Designing a minibinder against CheW

The target was CheW from a Leptospiraceae bacterium, a protein of the bacterial chemotaxis system.

Target sequence: MTRSQYLTFHLGSEDYGIEILNVKEIIQYSGVTNVPRTPDYVLGVINLRGNVVPVLDLLNLFGEDHIRQTKRTCIIIVEIEDAGEAMQAGLIVDEVDEVIGLGPDEIEKAPSFGSGTRTRFIKAMGKLGERFIILLDLTRIIAPDELHVFKDEGGGD

Starting binder, 66 residues: MKIKRYEKEGLEFTLYIYDDGTVEVVINENHRIRMKPKNEEEDGEERAAKILGFAEDAEEIEEEEQ

Predicted complex (target, then binder):
């Protein structure tokens, strides 16, 4: 059986996971540049080796208060392909944990419920022993139309 | 720079370990991840190995220095 590899991290009171194959870089949080007229969940942008990358506050996206930064706060740089285009974003998290493998027997469909801001971004639930890990749908998180503007601004003055 | 290779759960990891503590991880010769240490005091190789779960489950295949 083929196991999928997930980078796990702490965010708020929960453990989350994203597929390792979408992870490009893990860096320490050291601030962002605020950009006017972006959605509230866009904390700002960073310059990643000459590229402008939006940093997303997932707690805010999920309908909670903004993340509180500490000395353990990291940014996970992720990339997906959407309609033939690469989309990059940074996810600000409380702490990166580790890469784990999850097999089909350890992954359950997200619970069915009618509404909830966070649930539309959940792909599945992972179970490792007694731990539950919320597996995120990166496409729904970083491919919204309002984030496409950052592709064109990378070269602008 | 050091180069170390590991195998874990059917995946091959090649770690390019730079003098400044940055580690580039290449998975199955295809996917690349860059990991920065949290600060100047942190050993980047140890951080990468910890995140990748190598301490108990990975086999180091080879090591090279440049």
């Amino acid at each position: 059986m083929t196991r999928s590899q997930y980078l796990t991290f702490h965010l708020g009171s929960e453990d989350y996971g994203i597929e390792i194959l979408n992870v490009k870089e893990i860096i320490q949080y050291s601030g962002v540049t605020n950009v006017p007229r972006t959605p509230d969940y866009v904390l700002g942008v960073i310059n990643l080796r000459g590229n402008v990358v939006p940093v997303l506050d997932l707690l805010n996206l999920f309908g909670e208060d903004h993340i509180r930064q500490t000395k353990r706060t990291c940014i996970i740089i992720v990339e997906i392909e959407d309609a033939g285009e690469a989309m990059q974003a940074g996810l600000i998290v409380d702490e990166v944990d580790e890469v784990i493998g999850l097999g089909p027997d350890e992954i359950e469909k997200a619970p069915s419920f009618g509404s909830g801001t966070r649930t539309r971004f959940i792909k599945a639930m992972g179970k490792l022993g007694e731990r539950f890990i919320i597996l995120l749908d990166l496409t729904r998180i970083i491919a919204p139309d309002e984030l496409h503007v950052f592709k064109d601004e990378g070269g602008g003055d | 720079m050091k180069i170390k290779r590991y195998e874990k759960e059917g995946l091959e990891f090649t770690l390019y370990i730079y003098d400044d503590g940055t580690v580039e991880v290449v998975i199955n010769e295809n996917h690349r991840i860059r990991m920065k240490p949290k600060n100047e005091e942190e050993d980047g190789e140890e951080r990468a190995a910890k995140i990748l779960g190598f301490a108990e489950d990975a086999e180091e295949i080879e090591e090279e220095e440049q």

The site centered on the target's strand from K24 to Q28, with I20, L21 and V23 beside it, a strand from V96 to V99, and R3 and Q5 near the N-terminus. The binder paired its fourth strand with the first of these strands and laid its helix against the second. Every structure and binding effect described here was computed, with nothing measured.

A script chose swaps in the binder, and each mutant was compared with the parent, the best design up to then.

1. The first mutant combined K36D, A48V and L52F. K36 paired with the backbone of target I26 and touched I27, A48 had no steady contact, and L52 grazed target V99. Following these swaps, the binder was predicted to bind more tightly, and it became the parent. F52 packed against V99, and binder I51 reached target E98. D36 kept the old contacts despite sitting near the like-charged target E25. Fuller hydrophobic packing may have helped, though no swap was tested alone.

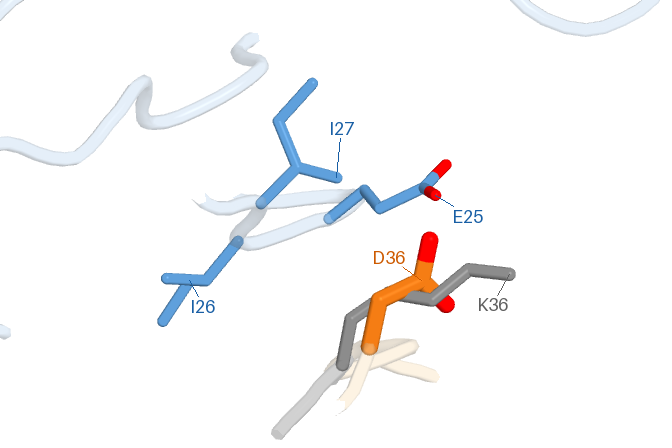
K36D beside target E25, I26 and I27, with the old side chain in gray, the new in orange and target residues in blue. Throughout, dashed lines are the polar contacts of just the one model drawn; a bond that most other predictions lack is treated as absent in the text.

2. E9Q and K38Q changed two loop residues, one salt-bridged to target R3 and the other resting on target Q28. The computed verdict was that binding stayed about the same, so the parent remained. Q9 only brushed target Q5 and G101, while Q38 made hydrogen bonds to target Q28 and R72. Either the salt bridge mattered little or the new bonds offset its loss.

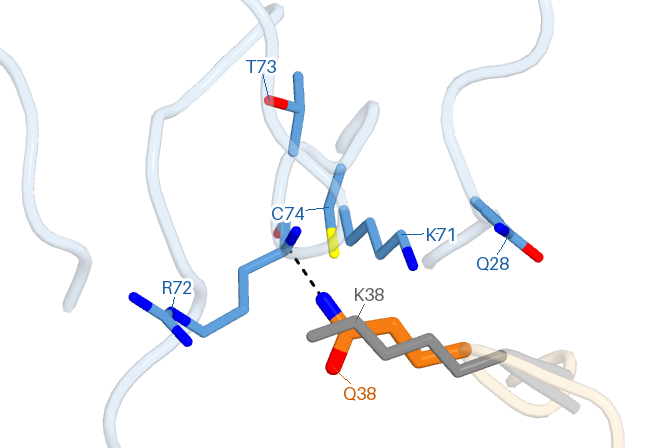
K38Q with target Q28, K71, R72, T73 and C74.

3. L11D, I33H and D36Y replaced residues touching target Q5, I20 and V23, and I26 and I27, respectively. Once they were made, the modelled grip was far looser than the parent's. No reliable binding arrangement emerged. Putting polar groups in place of two hydrophobic contacts was a plausible cause.

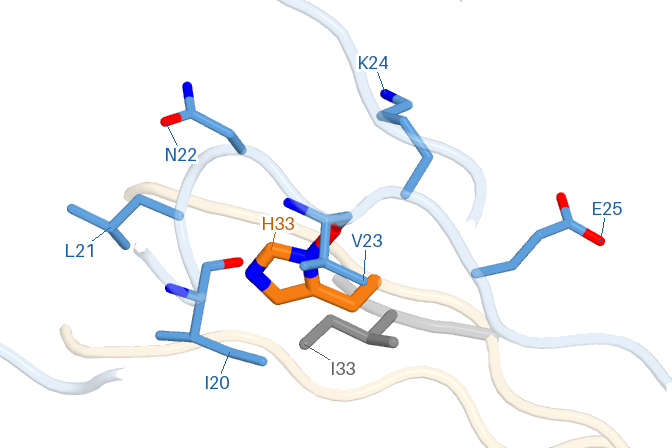
I33H with target residues I20 through E25.

4. E9I took away the charge facing target R3, and I33L altered the side chain on target I20 and V23. Compared with the parent, this mutant showed a loss of predicted affinity. I9 found no steady partner, while L33 kept both neighbors. The missing polar contact or leucine's different shape could have been responsible.

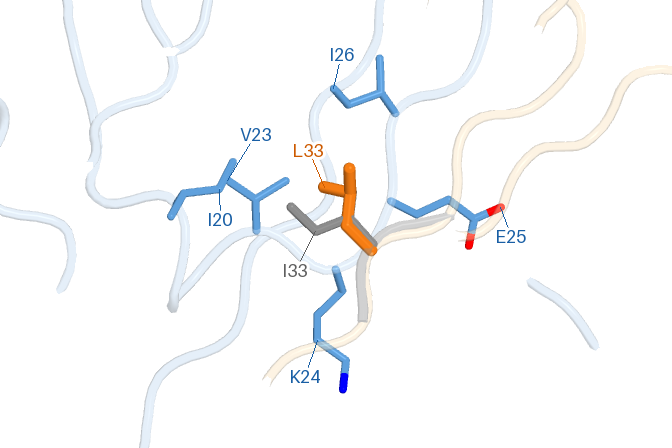
I33L with target I20 and V23 through I26.

5. I33M revisited the contact with target I20 and V23, alongside R47Y at a helix position that skimmed target I26 and C74. Following these swaps, the binder was expected to bind less tightly. M33 kept the same partners, and Y47 added only a faint touch on target V96. The contacts did not explain the drop, though flexible methionine may have fitted less snugly than isoleucine.

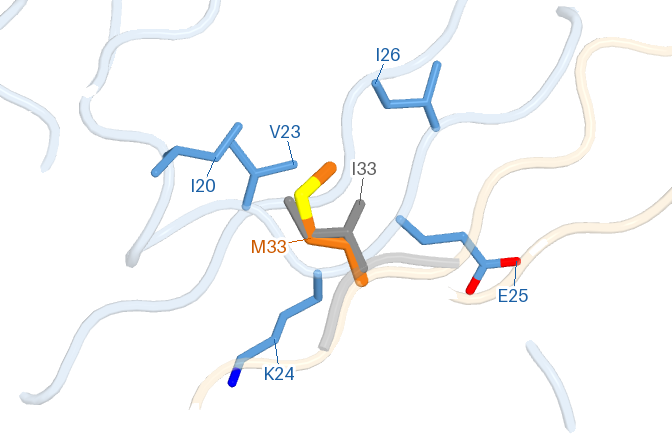
I33M with target I20 and V23 through I26.

6. R32F and R47G replaced two peripheral arginines, one grazing target V23 and K24, the other I26 and C74. The prediction was that they weakened binding. F32 stayed peripheral, G47 had no steady contact, and binder D36 was no longer close to target E25. Glycine may have destabilized the helix.

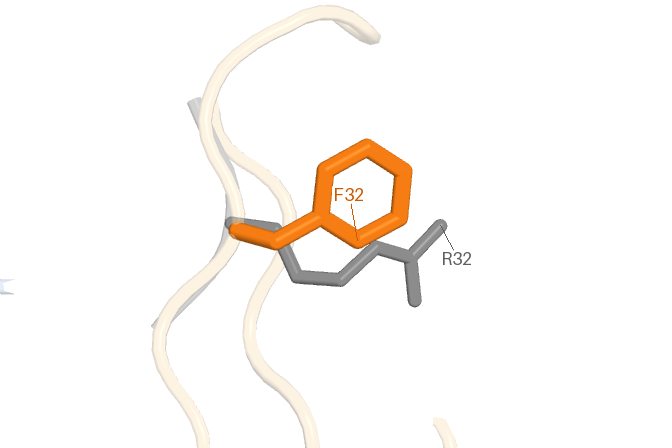
R32F, with no target residue close enough to draw.

7. E9H changed the partner of target R3. I51V shortened a residue that packed on target V96 and E98 and paired with the backbone of V99. With both in place, the modelled grip was much looser. H9 had no steady contact, and V51 kept E98 and V99 but lost V96, suggesting that isoleucine's extra carbon filled useful space.

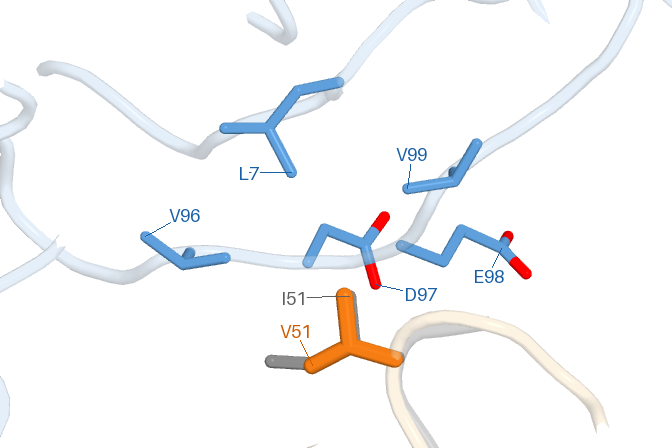
I51V with target L7 and V96 through V99.

8. H31V and R34K both fell on the pairing strand. H31 hydrogen-bonded to the backbone of target I20 and V23 and touched L21. R34 paired with target K24 and I26 and lay against E25, near R49. Relative to the parent, predicted affinity fell sharply. The mutant could not be placed with confidence. Valine's side chain cannot form histidine's hydrogen bonds, which made H31V the likelier culprit.

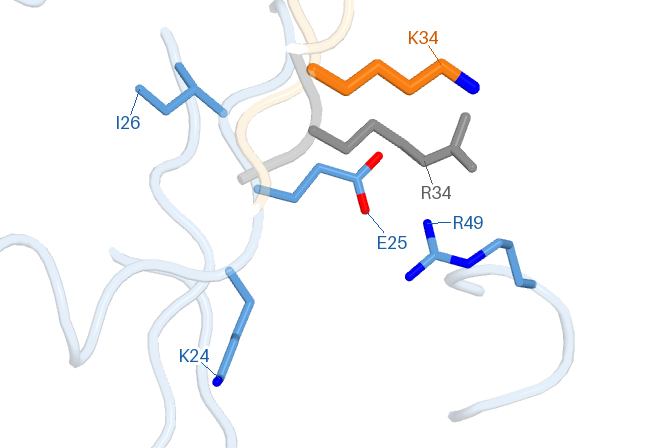
R34K with target K24, E25, I26 and R49.

9. E9D shortened the acid bridging to target R3, and R32Q neutralized a residue that skimmed target V23 and K24. Following these swaps, the binder was predicted to bind less tightly. D9 merely grazed target Q5, while Q32 kept its faint contacts. Aspartate was probably too short to reach R3.

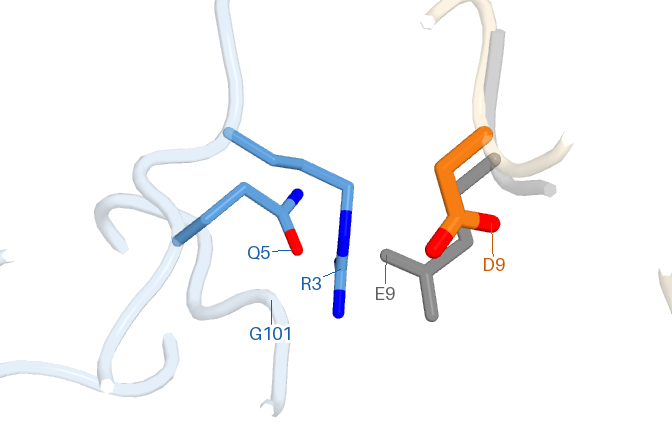
E9D with target R3, Q5 and G101.

10. E9T, I27V and F52L trimmed the side chains meeting target R3, I20 and V99, respectively. The calculation suggested that binding weakened greatly. It gave no trustworthy complex. The starting design had managed with L52, so the other swaps, or the combined loss of bulk, probably contributed.

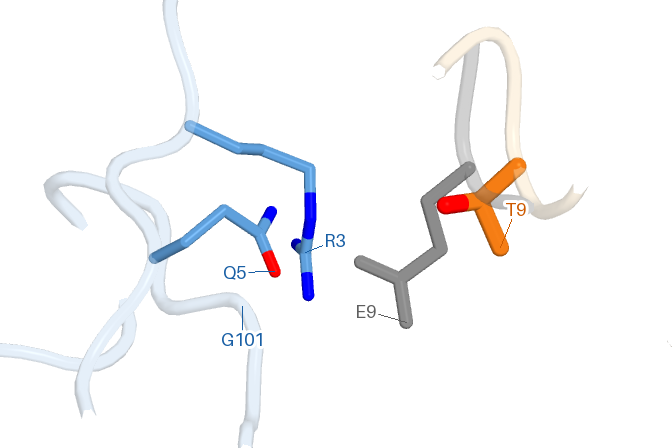
E9T with target R3, Q5 and G101, the mutant laid onto the earlier design's pose.

11. R32N changed the light contact with target V23 and K24, and I51F put a ring at the position against target V96, E98 and V99. Once they were made, the expected grip was far looser. The binder's placement was uncertain. Phenylalanine may have been the wrong shape, or asparagine may have suited the strand poorly.

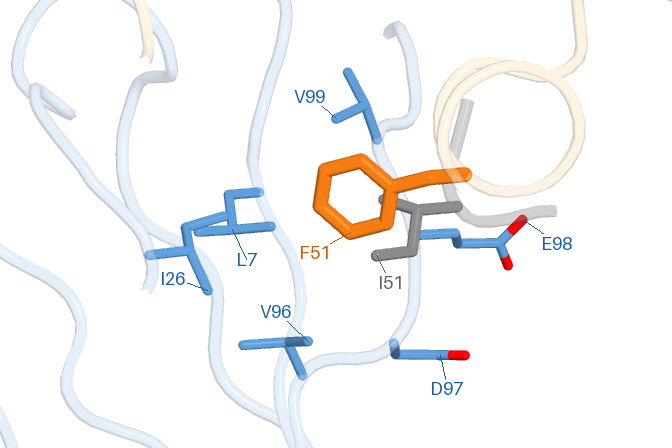
I51F with target L7, I26 and V96 through V99.

12. K38L and F52N replaced the residues resting on target Q28 and V99. Against the parent, the mutant showed a large loss of computed affinity. No convincing docked structure came out. Polar asparagine was probably a poor cover for V99, which both leucine and phenylalanine had touched.

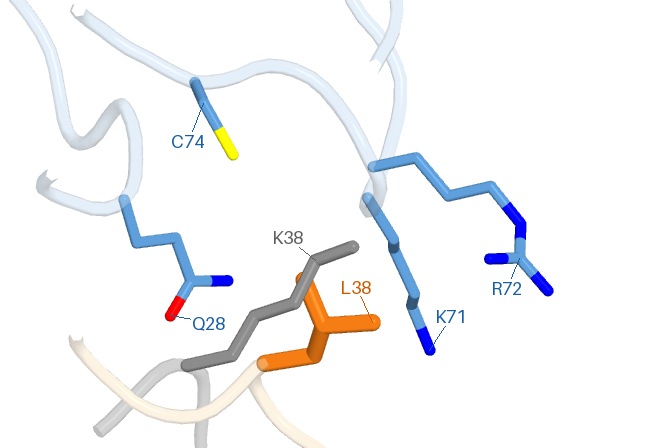
K38L with target Q28, K71, R72 and C74.

13. F13W and T22I changed two strand residues with no steady target contact. Following these swaps, the binder was predicted to bind more tightly, and it became the parent. W13 reached target Q5, while I22 stayed off the interface. Binder E9 also packed on Q5, R34 packed on target R49, and E41 formed a salt bridge with target R72. Binder D36 was no longer near target E25. The larger ring likely helped, though I22 could have steadied the sheet.

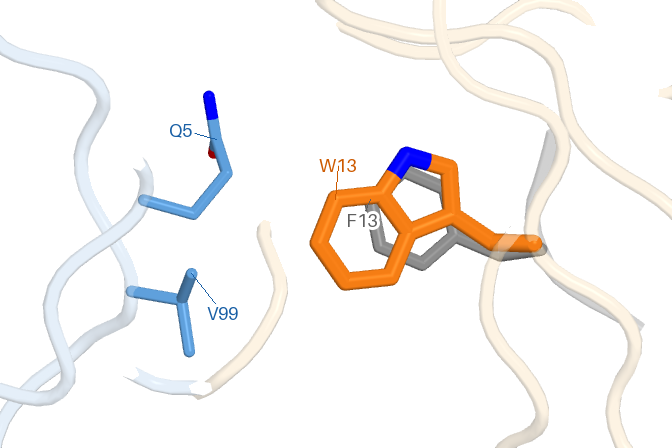
F13W with target Q5 and V99.

14. E9D came with F54K. E9 now touched target R3 and Q5, while F54 had no steady target contact. The prediction was that the pair weakened binding severely. Neither new residue engaged the target, and binder W13 and E41 lost their contacts with Q5 and R72. Besides the acid's shorter reach, F54 may have been supporting the binder's own fold.

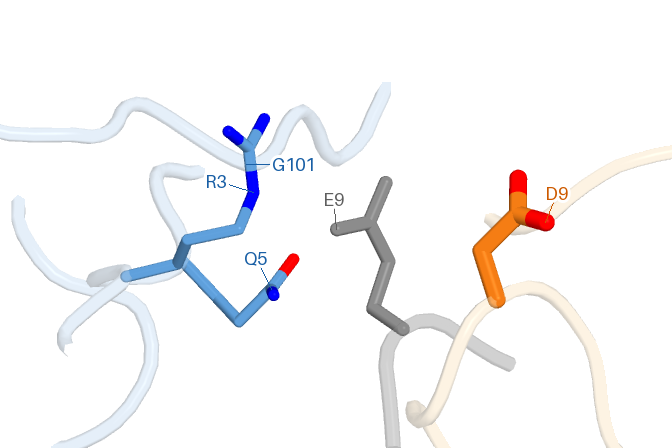
E9D with target R3, Q5 and G101.

15. E9D and F54K were repeated with P37F, at a loop proline that had no steady target contact. With all three made, the modelled grip was far looser than the parent's. F37 packed on target I26 and binder D36 gained backbone pairing with target Q28, but the previous mutant's losses recurred. The added contacts apparently could not make up for the other two swaps.

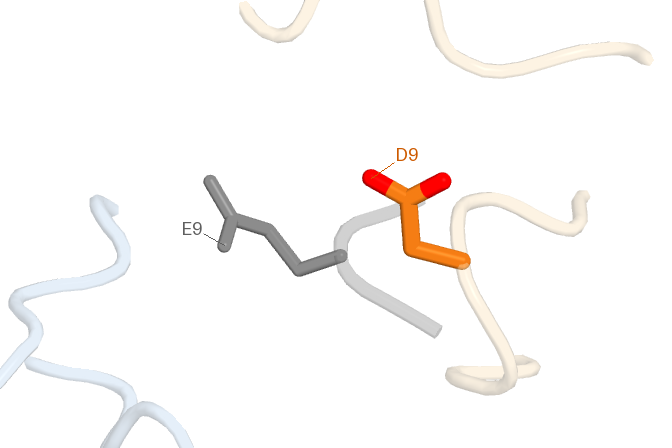
E9D, with the old binder laid onto the new pose and no target residue close enough to draw.

16. E41L removed the charge paired with target R72, and I51G removed the side chain against target V96 and E98. Compared with the parent, predicted affinity dropped steeply. The binder shifted: G51 lost contact, L41 only brushed target Q28, and binder E9 and W13 let go of R3 and Q5. Binder H31 and I33 gained packing on target I20 and I26, but R47 came near the like-charged target R72. I51 had probably anchored the helix.

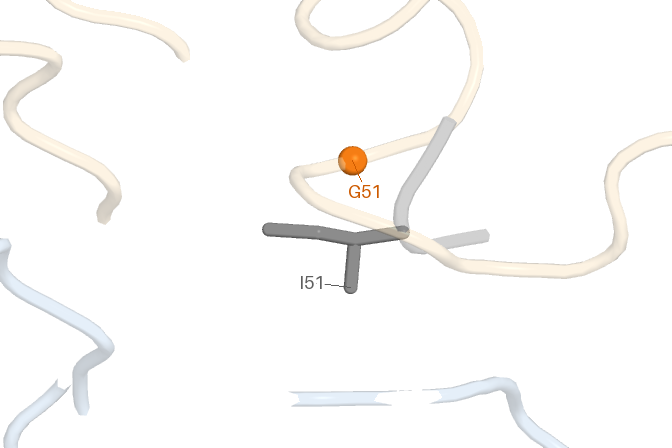
I51G, with the old binder laid onto the new pose and no target residue close enough to draw.

17. L11V, I27L and I51F altered the contacts with target Q5, I20 and the V96 strand, respectively. Following these swaps, the binder was expected to bind much less tightly. F51 packed on target L7, I26 and V96, but V11 lost Q5 and L27 only grazed I20 and L21. Binder E9 also left Q5, and E41 left R72. As in mutant 11, the ring may have been too bulky, here perhaps disturbing contacts elsewhere.

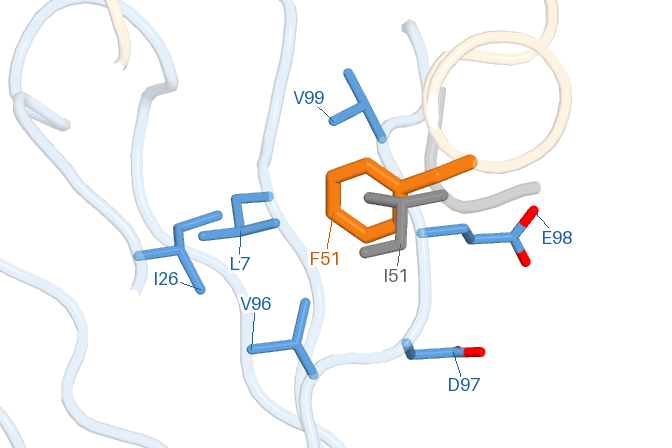
I51F with target L7, I26 and V96 through V99.

18. R34V replaced a strand residue that was salt-bridged to target E25 and packed on R49, and F52W enlarged the ring on target V99. The computed result was that they weakened binding. V34 kept its backbone pairing and touched E25, but lost the salt bridge and R49. W52 gained no partner, and binder E9 slipped off target Q5. Arginine's charge and length seemed worthwhile despite the positive neighbor.

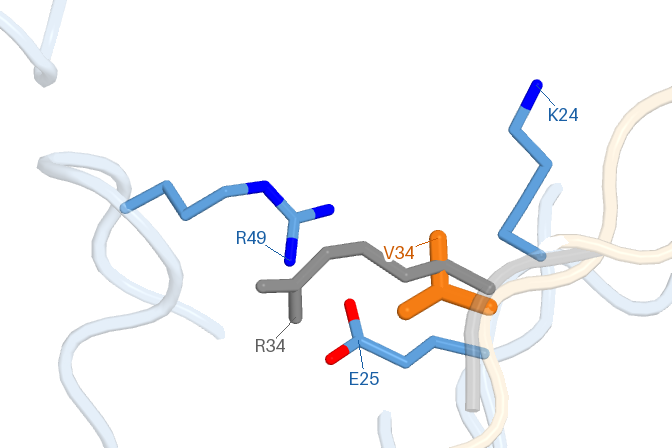
R34V with target K24, E25 and R49.

19. M35I changed a residue packed on target I26, and P37F again replaced the proline that lacked steady contact. Once they were made, the predicted grip was tighter, and this mutant became the parent. I35 stayed on I26, F37 covered I26 and C74, and binder D36 extended the backbone pairing to target Q28, although E41 lost R72. That pairing also appeared in mutant 15, pointing to P37F. Proline lacks a backbone NH and restricts the chain, so replacing it may have let the strand continue.

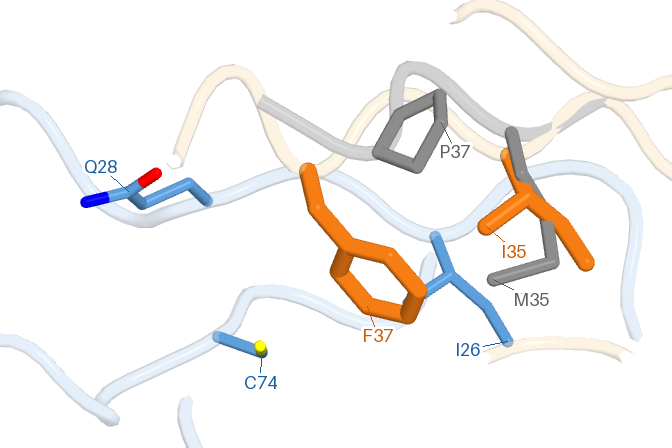
P37F and M35I with target I26, Q28 and C74.

Mutant 19 was the best design overall, carrying F13W, T22I, M35I, K36D, P37F, A48V and L52F. It was predicted to bind far better than the start, with a confidently modelled interface in which binder N39 also hydrogen-bonded to target Q28 and E41 formed a salt bridge with target K71.

Final sequence: MKIKRYEKEGLEWTLYIYDDGIVEVVINENHRIRIDFKNEEEDGEERVAKIFGFAEDAEEIEEEEQ

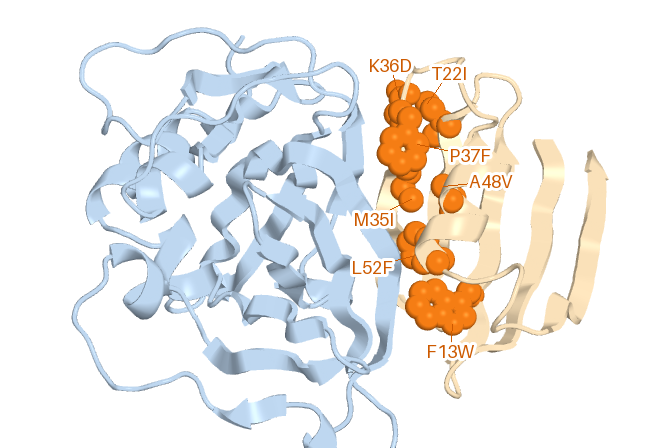
The final complex, with the target in pale blue, the binder in pale orange and side chains that differ from the start as orange spheres.

For this target, the predictions favored a binder strand paired along K24 to Q28, with hydrophobic side chains beside it: I27 and I33 on target I20, I35 on I26, and F37 on I26 and C74. They favored binder H31 for hydrogen bonds to the target backbone and R34 for its reach to target E25. On the helix, I51 suited target V96 and E98, and F52 suited V99. Around target R3 and Q5, they favored L11, W13 and a long polar residue at binder position 9, preferably glutamate, though glutamine was tolerated alongside K38Q.

The predictions disfavored shrinking or enlarging binder I51, shortening E9, replacing I33, and putting polar residues at 11, 52 or 54. Mutants that replaced the peripheral R32 or R47 also fared worse. Because swaps always came in groups, each of these preferences remained an inference.